# Designing an antibody Fv against UPF0235 protein DCY48_00900

Our target is UPF0235 protein DCY48_00900 from a Candidatus Magasanikbacteria bacterium.

Target sequence: MQRISITVAPRSSTNTFVGLLPDGSVKIKLRAVPADGEANKALVSFLSKTWHVRKTDMRIISGFSSRKKILEIQDDTFSLDAALKLFQNKH

Starting Fv, numbered sequentially along each chain: VH: EVQLQQSGAELVRPGSSVKISCKGSGYPVTLRDTNWVKQRPGQGLEWIGQIDMNTGATNYNGKFKGKATLTADKSSSTAYMQLSSLTSEDSAVYFCASSFRNLGGLILFWGQGTSVTVSS VL: DIVLTQSPASLTVSLGQRATISCRASESVTKGGLDYLHWYQQKPGQPPKLLIYRADLLLSGIPARFSGSGSRTDFTLTINPVEADDVATYYCQQSKSYPYTFGGGTKLEIK

In silico complex, binder last:
Amino acid sequence: MQRISITVAPRSSTNTFVGLLPDGSVKIKLRAVPADGEANKALVSFLSKTWHVRKTDMRIISGFSSRKKILEIQDDTFSLDAALKLFQNKH
Amino acid sequence: EVQLQQSGAELVRPGSSVKISCKGSGYPVTLRDTNWVKQRPGQGLEWIGQIDMNTGATNYNGKFKGKATLTADKSSSTAYMQLSSLTSEDSAVYFCASSFRNLGGLILFWGQGTSVTVSS
Amino acid sequence: DIVLTQSPASLTVSLGQRATISCRASESVTKGGLDYLHWYQQKPGQPPKLLIYRADLLLSGIPARFSGSGSRTDFTLTINPVEADDVATYYCQQSKSYPYTFGGGTKLEIK
Repeated sequence: MQRISITVAPRSSTNTFVGLLPDGSVKIKLRAVPADGEANKALVSFLSKTWHVRKTDMRIISGFSSRKKILEIQDDTFSLDAALKLFQNKH
Repeated sequence: EVQLQQSGAELVRPGSSVKISCKGSGYPVTLRDTNWVKQRPGQGLEWIGQIDMNTGATNYNGKFKGKATLTADKSSSTAYMQLSSLTSEDSAVYFCASSFRNLGGLILFWGQGTSVTVSS
Repeated sequence: DIVLTQSPASLTVSLGQRATISCRASESVTKGGLDYLHWYQQKPGQPPKLLIYRADLLLSGIPARFSGSGSRTDFTLTINPVEADDVATYYCQQSKSYPYTFGGGTKLEIK
């Protein structure tokens, strides 16, 4: 079980896994507007597809209405280190 | 904001001890290691060691065993480094810096540094 | 201990030119297919600032004129084009094995 700090940039032209920010959070651009639950659903869907992790193995545990969120992943095969190397800035 | 704030400059005598603090703010620190790095004037960077902010577990550079002691107070998100038996060779700027376990120990952001001057 | 040897120790380039800084490790910094080699910039009176992590990944917010390459034991930081703001000392650092170690630094100057 891993916890990942996420910084969301909403209202972007495309959904993008940008990379690591200086504060240690992972920057994610989303097309979604910041609405109750909708941005969170879009975030989980995008990361599930991008990181190859089941949606049911991911949940937001902090920052539900904030750009700064903590995501919990319950997939022991997932490595953020590897995801940054393989998938960042790919779409 | 995520920040590491270090205690102020120290002017101390040879043979004494000094304790430097490093307080993190703006995020939970339970998955972090606090690293300590020495830099003498005009010199490069030396890693002293790190402490797991959650468990208190330490790893030391062998060069600094017996010189540096690392402790942490999880409830205040503050790490400490004590330097003992000070000599002029200990005069330096000391940085604290955070690393994350899920980033392979990557040292990511740094405190402002604490100047320690050992003089008679 | 993994010794990191940087070359050159100092480098002078013209504005707009390419600067290349080398870091060689005494043993591999690769673990699980990932290179635990990172690049920092340090200006006088300031803490080091991370530029490149895992050999070639650019930290978000760092200008694209900084890039990293290499694997295992041989690594390169490239600055192209060099700008006035790049006057600093550059360090490589490994986090593959304890104790973590830094290279000796490369001082970049502009003529």

Plausible as they may look, all the structures and binding effects here are predictions, not measurements.

## The light chain and its CDR-H3 neighbors

We begin with heavy-chain Asn102→Trp + light-chain Arg54→Leu + light-chain Leu57→Gln, and predicted affinity falls. In CDR-H3, the tryptophan trades a hydrogen bond to the target's Arg3 backbone for packing against Ile4 and Leu80. In CDR-L2, position 54 loses its salt bridge to target Asp81, while position 57 leaves Leu84 and hydrogen-bonds to Gln88. We cannot assign the loss to any one change, and the starting design remains our parent sequence.

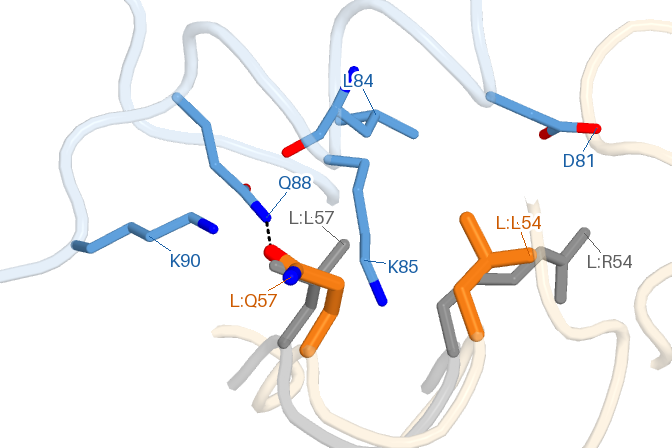
Light-chain Arg54→Leu + Leu57→Gln near target Asp81, Leu84, Lys85 and Gln88, with old side chains gray, new ones orange and target residues blue. Throughout, dashed lines are the polar contacts of just the one model drawn; some don't hold up in repeat predictions, and the text doesn't count them.

Light-chain Tyr53→Met, a framework substitution, is predicted to destabilize the complex severely. The tyrosine lies against target Leu20 and Leu84 and hydrogen-bonds to Gln88. The variant cannot be placed reliably, so we can only infer that flexible methionine is a poor substitute for the ring and its hydroxyl.

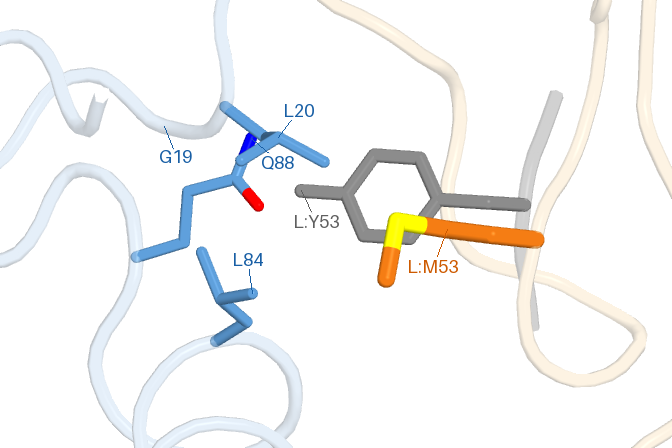
Light-chain Tyr53→Met near target Leu20, Leu84 and Gln88.

Now take heavy-chain Gly104→Tyr + heavy-chain Leu108→Trp + light-chain Leu57→Lys, which is computed to be strongly unfavorable. In the parent sequence, Gly104 grazes target Asp81, Leu108 meets target Pro22 and Gly24, and Leu57 covers target Leu84 and Lys85. Extra bulk in CDR-H3 could be responsible, as could a positive charge beside Lys85, but we have no trustworthy structure to consult.

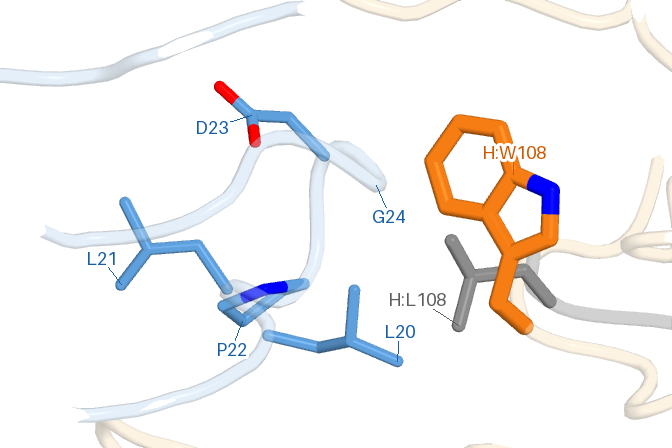
Heavy-chain Leu108→Trp beside target residues Leu20 through Gly24.

What about light-chain Leu34→Ile, in CDR-L1? It is predicted to be deleterious. The leucine rests on Asp81 and Lys85 of the target helix. Branching closer to the backbone may spoil that fit, although the new binding geometry is uncertain.

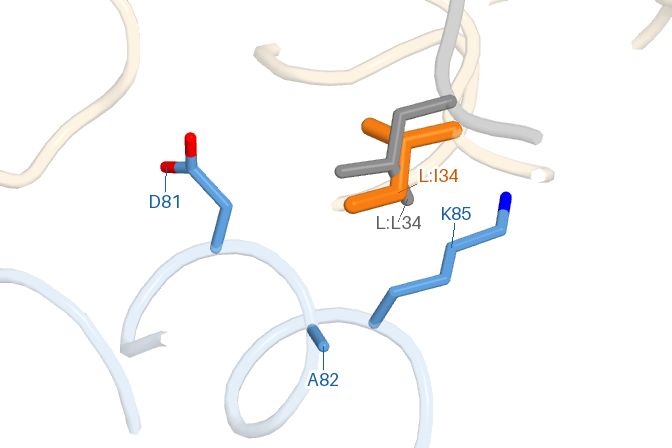
Light-chain Leu34→Ile near target Asp81, Ala82 and Lys85.

With light-chain Leu57→Thr alone, predicted affinity falls sharply. Again no dependable arrangement emerges. Threonine is shorter and more polar, so it probably cannot cover target Leu84 and the hydrocarbon stem of Lys85 as leucine does.

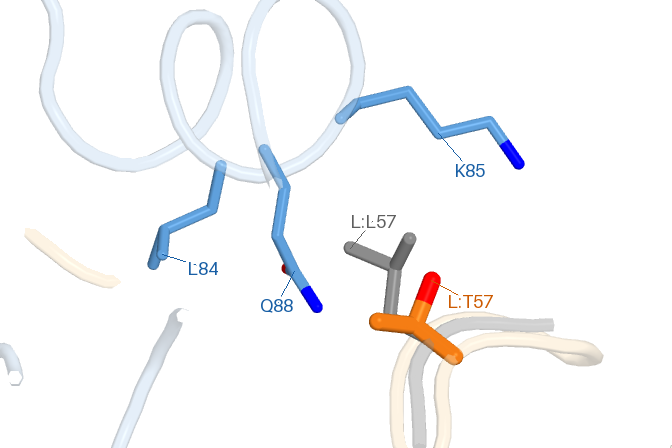
Light-chain Leu57→Thr near target Leu84, Lys85 and Gln88.

## CDR-H3 and CDR-L2 across the target's loop and helix

Heavy-chain Phe109→Leu, in CDR-H3, is predicted to be beneficial. The phenylalanine presses against target Asp23, whereas the leucine only brushes Pro22. Less contact does not readily explain a gain, though a large nonpolar ring may be an awkward neighbor for a carboxylate that prefers water. This design becomes the parent sequence.

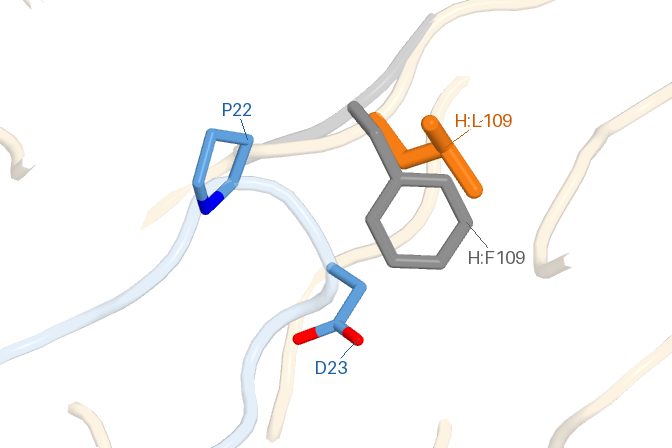
Heavy-chain Phe109→Leu near target Pro22 and Asp23.

On that background, light-chain Asp56→Gln is computed to be unfavorable. A salt bridge from CDR-L2 to target Lys85 gives way to glancing contacts with Lys85, Gln88 and Asn89. Neighboring residues pick up contacts with target Gln88, but light-chain Tyr53 loses its hydrogen bond there. The negative charge seems to matter, and we keep the aspartate.

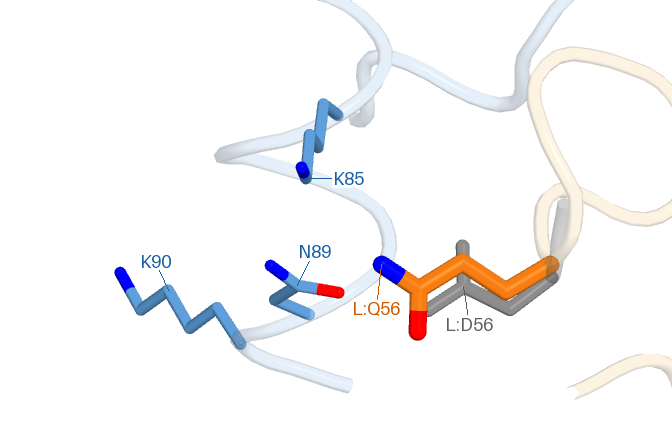
Light-chain Asp56→Gln near target Lys85, Asn89 and Lys90.

Further along CDR-L2, light-chain Leu59→Tyr is predicted to destabilize the complex. Leucine touches target Leu20 and Pro22, while tyrosine retains only Leu20. Despite some new contacts elsewhere, light-chain Leu57 also comes off target Leu84, which suggests that the ring disturbs the seating of the loop.

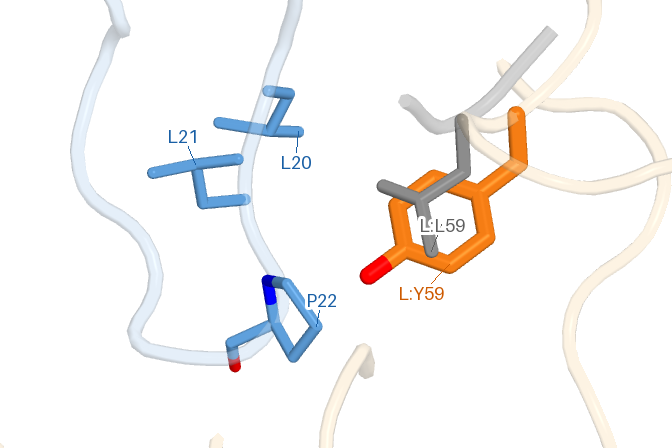
Light-chain Leu59→Tyr near target Leu20, Leu21 and Pro22.

Back in CDR-H3, heavy-chain Asn102→Tyr is predicted to be roughly neutral. It gives up the hydrogen bond to the target's Arg3 backbone, packs against Ile4 and Leu80, and bonds to the Gly24 backbone. Meanwhile, heavy-chain Leu103 loses target Leu80, and light-chain Tyr53 loses its bond to target Gln88. Gains and losses apparently cancel, and the parent sequence stands.

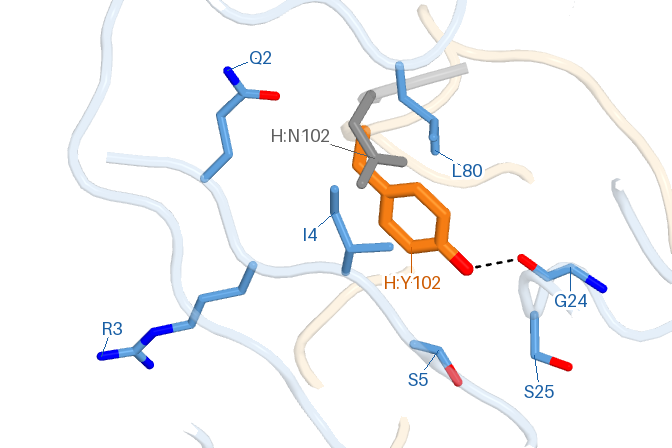
Heavy-chain Asn102→Tyr near target Arg3, Ile4, Gly24 and Leu80.

Next comes light-chain Arg54→Tyr, and predicted affinity rises. The salt bridge to target Asp81 disappears, but the ring lies across Asp81 and Leu84, and its backbone hydrogen-bonds to Lys85. Light-chain Tyr53 also gains a bond to the target's Leu20 backbone. Broad coverage of the helix may be worth more here than an ion pair; the leucine we saw at this position did not reach Leu84. We carry Tyr54 forward.

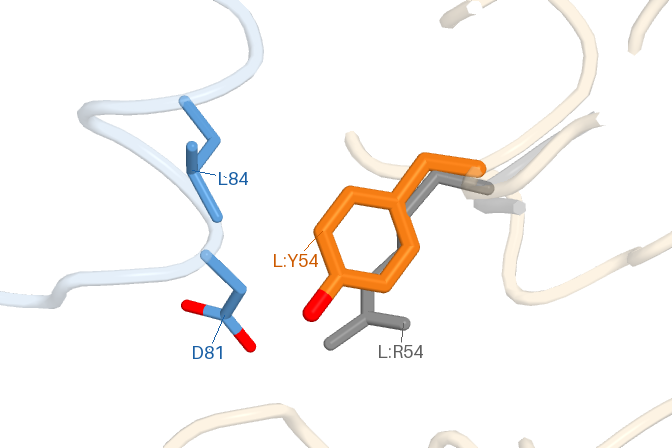
Light-chain Arg54→Tyr near target Asp81 and Leu84.

## Along the target's strands

From this new parent sequence, heavy-chain Asn102→Asp is computed to be unfavorable. The hydrogen bond to the target's Arg3 backbone is replaced by packing against Gln2. Asparagine's side chain can donate a hydrogen bond and aspartate's cannot, which may explain the lost contact.

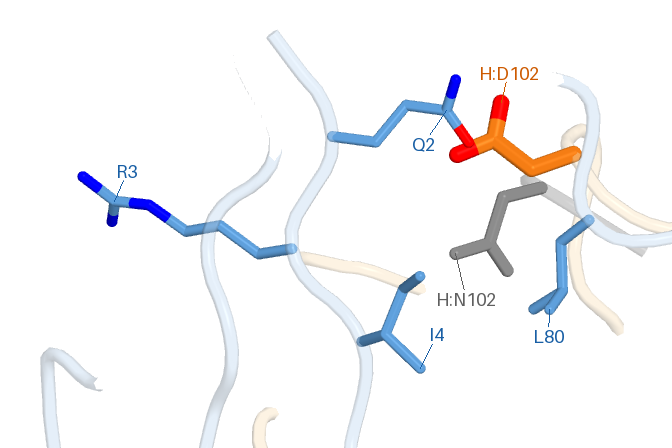
Heavy-chain Asn102→Asp near target Gln2, Arg3, Ile4 and Leu80.

Heavy-chain Asn102→Phe is predicted to be deleterious as well. It too exchanges the bond to target Arg3 for contact with Gln2. Recall that tyrosine, on the earlier parent sequence, found another backbone partner and broke even. Perhaps giving up this hydrogen bond calls for compensation that Gln2 alone does not supply.

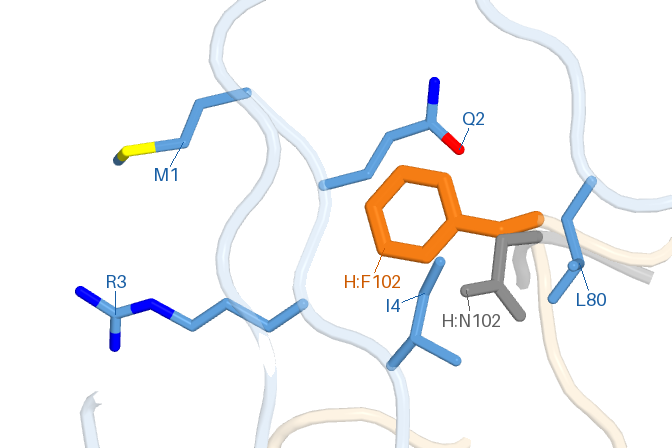
Heavy-chain Asn102→Phe near target Met1, Gln2, Arg3 and Ile4.

Now consider heavy-chain Phe100→Pro + heavy-chain Asn102→Asp + light-chain Ser60→Gln. Together they are predicted to stabilize the complex. Proline keeps the CDR-H3 contact with target Gly24, and aspartate again meets Gln2. In CDR-L2, glutamine preserves the backbone-to-backbone bond with target Leu20 and extends its packing from Leu21 to Val18 and Leu20. Heavy-chain Pro28 and Leu31 also settle against target Ile70.

Since Asp102 alone is computed to be unfavorable, the gain presumably depends on a stiffer CDR-H3, the glutamine's longer reach, or interplay among the substitutions. We cannot separate these, and all three enter the parent sequence.

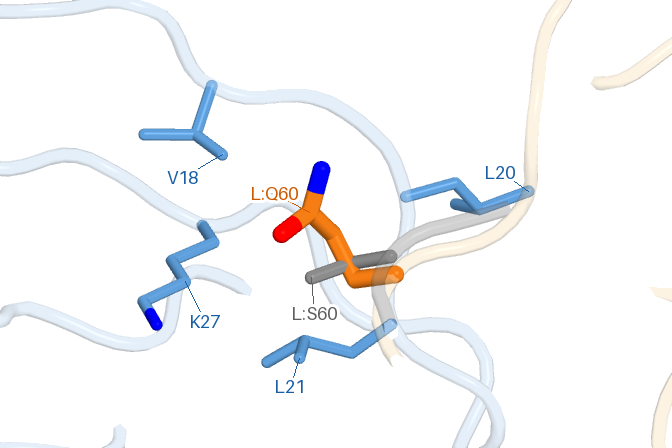
Light-chain Ser60→Gln near target Val18, Leu20, Leu21 and Lys27.

## The leucines facing the target's helix and loop

On this background we revisit light-chain Leu57→Thr, and it is computed to be strongly unfavorable. Leucine now lies against target Leu84, Lys85 and Gln88, whereas threonine loses Leu84 and scarcely reaches the others. Light-chain Leu34, Tyr36 and Tyr53 shed contacts too, suggesting that Leu57 helps seat the surrounding patch.

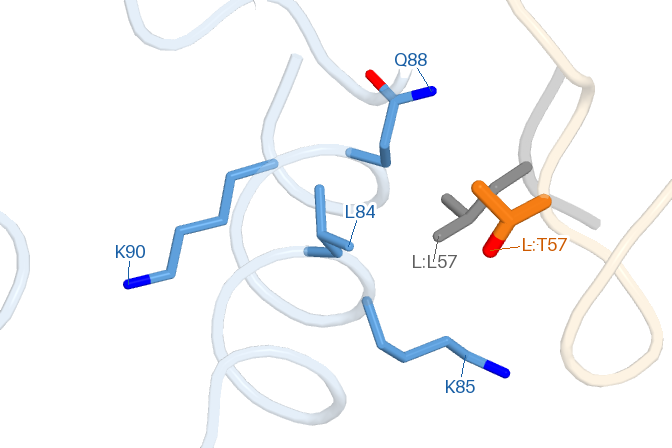
Light-chain Leu57→Thr near target Leu84, Lys85, Gln88 and Lys90.

With heavy-chain Leu108→Asn + light-chain Leu34→Phe + light-chain Leu57→Ile, predicted affinity falls steeply. In the parent sequence, the heavy-chain leucine touches target Pro22, and the light-chain pair lies along the target helix. The variant's placement is too uncertain to read contacts from. Added polarity, added bulk and altered branching could each contribute.

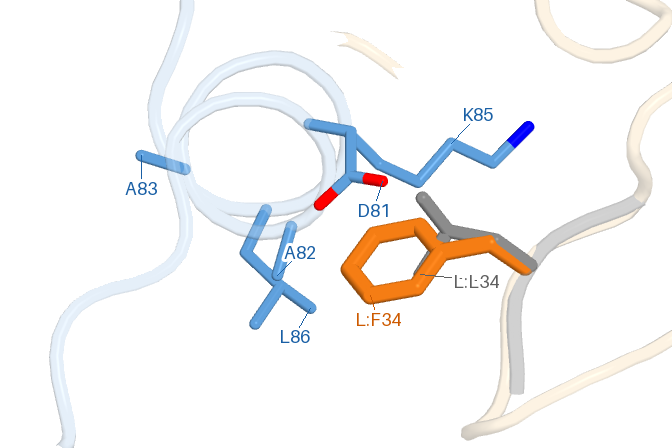
Light-chain Leu34→Phe, laid onto the earlier design's pose, near target Asp81, Ala82 and Lys85.

Light-chain Leu59→Phe is predicted to destabilize the complex. The ring keeps target Leu20 and Pro22 and even adds Leu21. But look at the neighbors: heavy-chain Leu108 loses target Pro22, light-chain Tyr53 loses its bond to target Leu20, and light-chain Leu57 loses target Gln88. As with tyrosine, a ring here seems to fit at the expense of other residues, so the leucine stays.

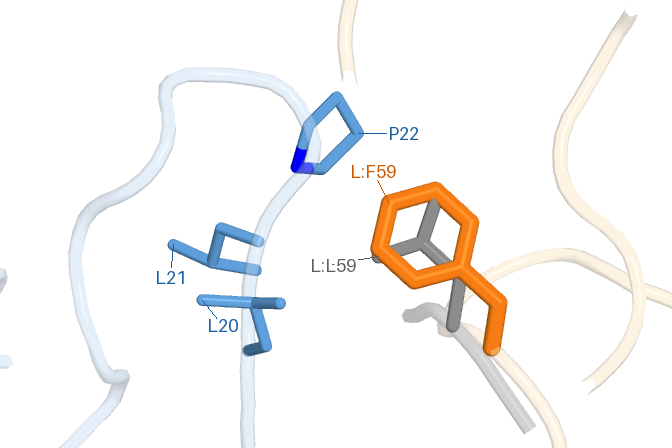
Light-chain Leu59→Phe near target Leu20, Leu21 and Pro22.

## The interface as a whole

Our best design combines heavy-chain Phe100→Pro + Asn102→Asp + Phe109→Leu with light-chain Arg54→Tyr + Ser60→Gln. It is computed to be far more favorable than the start, and its interface is modelled with confidence.

Final sequence: VH: EVQLQQSGAELVRPGSSVKISCKGSGYPVTLRDTNWVKQRPGQGLEWIGQIDMNTGATNYNGKFKGKATLTADKSSSTAYMQLSSLTSEDSAVYFCASSPRDLGGLILLWGQGTSVTVSS VL: DIVLTQSPASLTVSLGQRATISCRASESVTKGGLDYLHWYQQKPGQPPKLLIYYADLLLQGIPARFSGSGSRTDFTLTINPVEADDVATYYCQQSKSYPYTFGGGTKLEIK

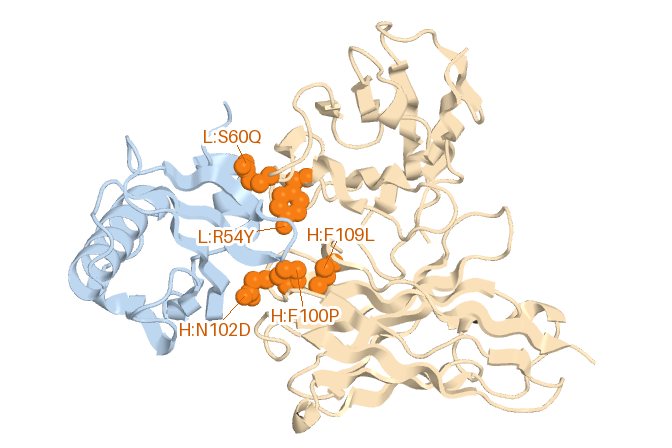
The whole final complex, with the target pale blue, the binder pale orange and side chains that differ from the start as orange spheres.

So what does this target want? Along its helix, around Asp81, Leu84 and Lys85, the predictions favor a light-chain surface with leucines at 34 and 57, tyrosines at 53 and 54, and a negative charge at 56 to pair with Lys85. Light-chain Tyr36 and heavy-chain Leu103 also contact this helix, though neither is varied here.

Across the target stretch from Val18 to Gly24, the predictions favor light-chain Leu59 and a leucine over phenylalanine at heavy-chain 109, with heavy-chain Leu108 retained against Pro22. Light-chain Gln60 and heavy-chain Pro100 and Asp102 are supported only as a set. No single substitution tried at heavy-chain 102 improves on asparagine.

Above all, the predictions argue against shortening light-chain Leu57 to threonine or replacing the ring of light-chain Tyr53 with methionine. On the same chain, they also disfavor isoleucine at 34, neutral glutamine at 56 and aromatic rings at 59, where a new contact can come at the cost of the neighbors' fit.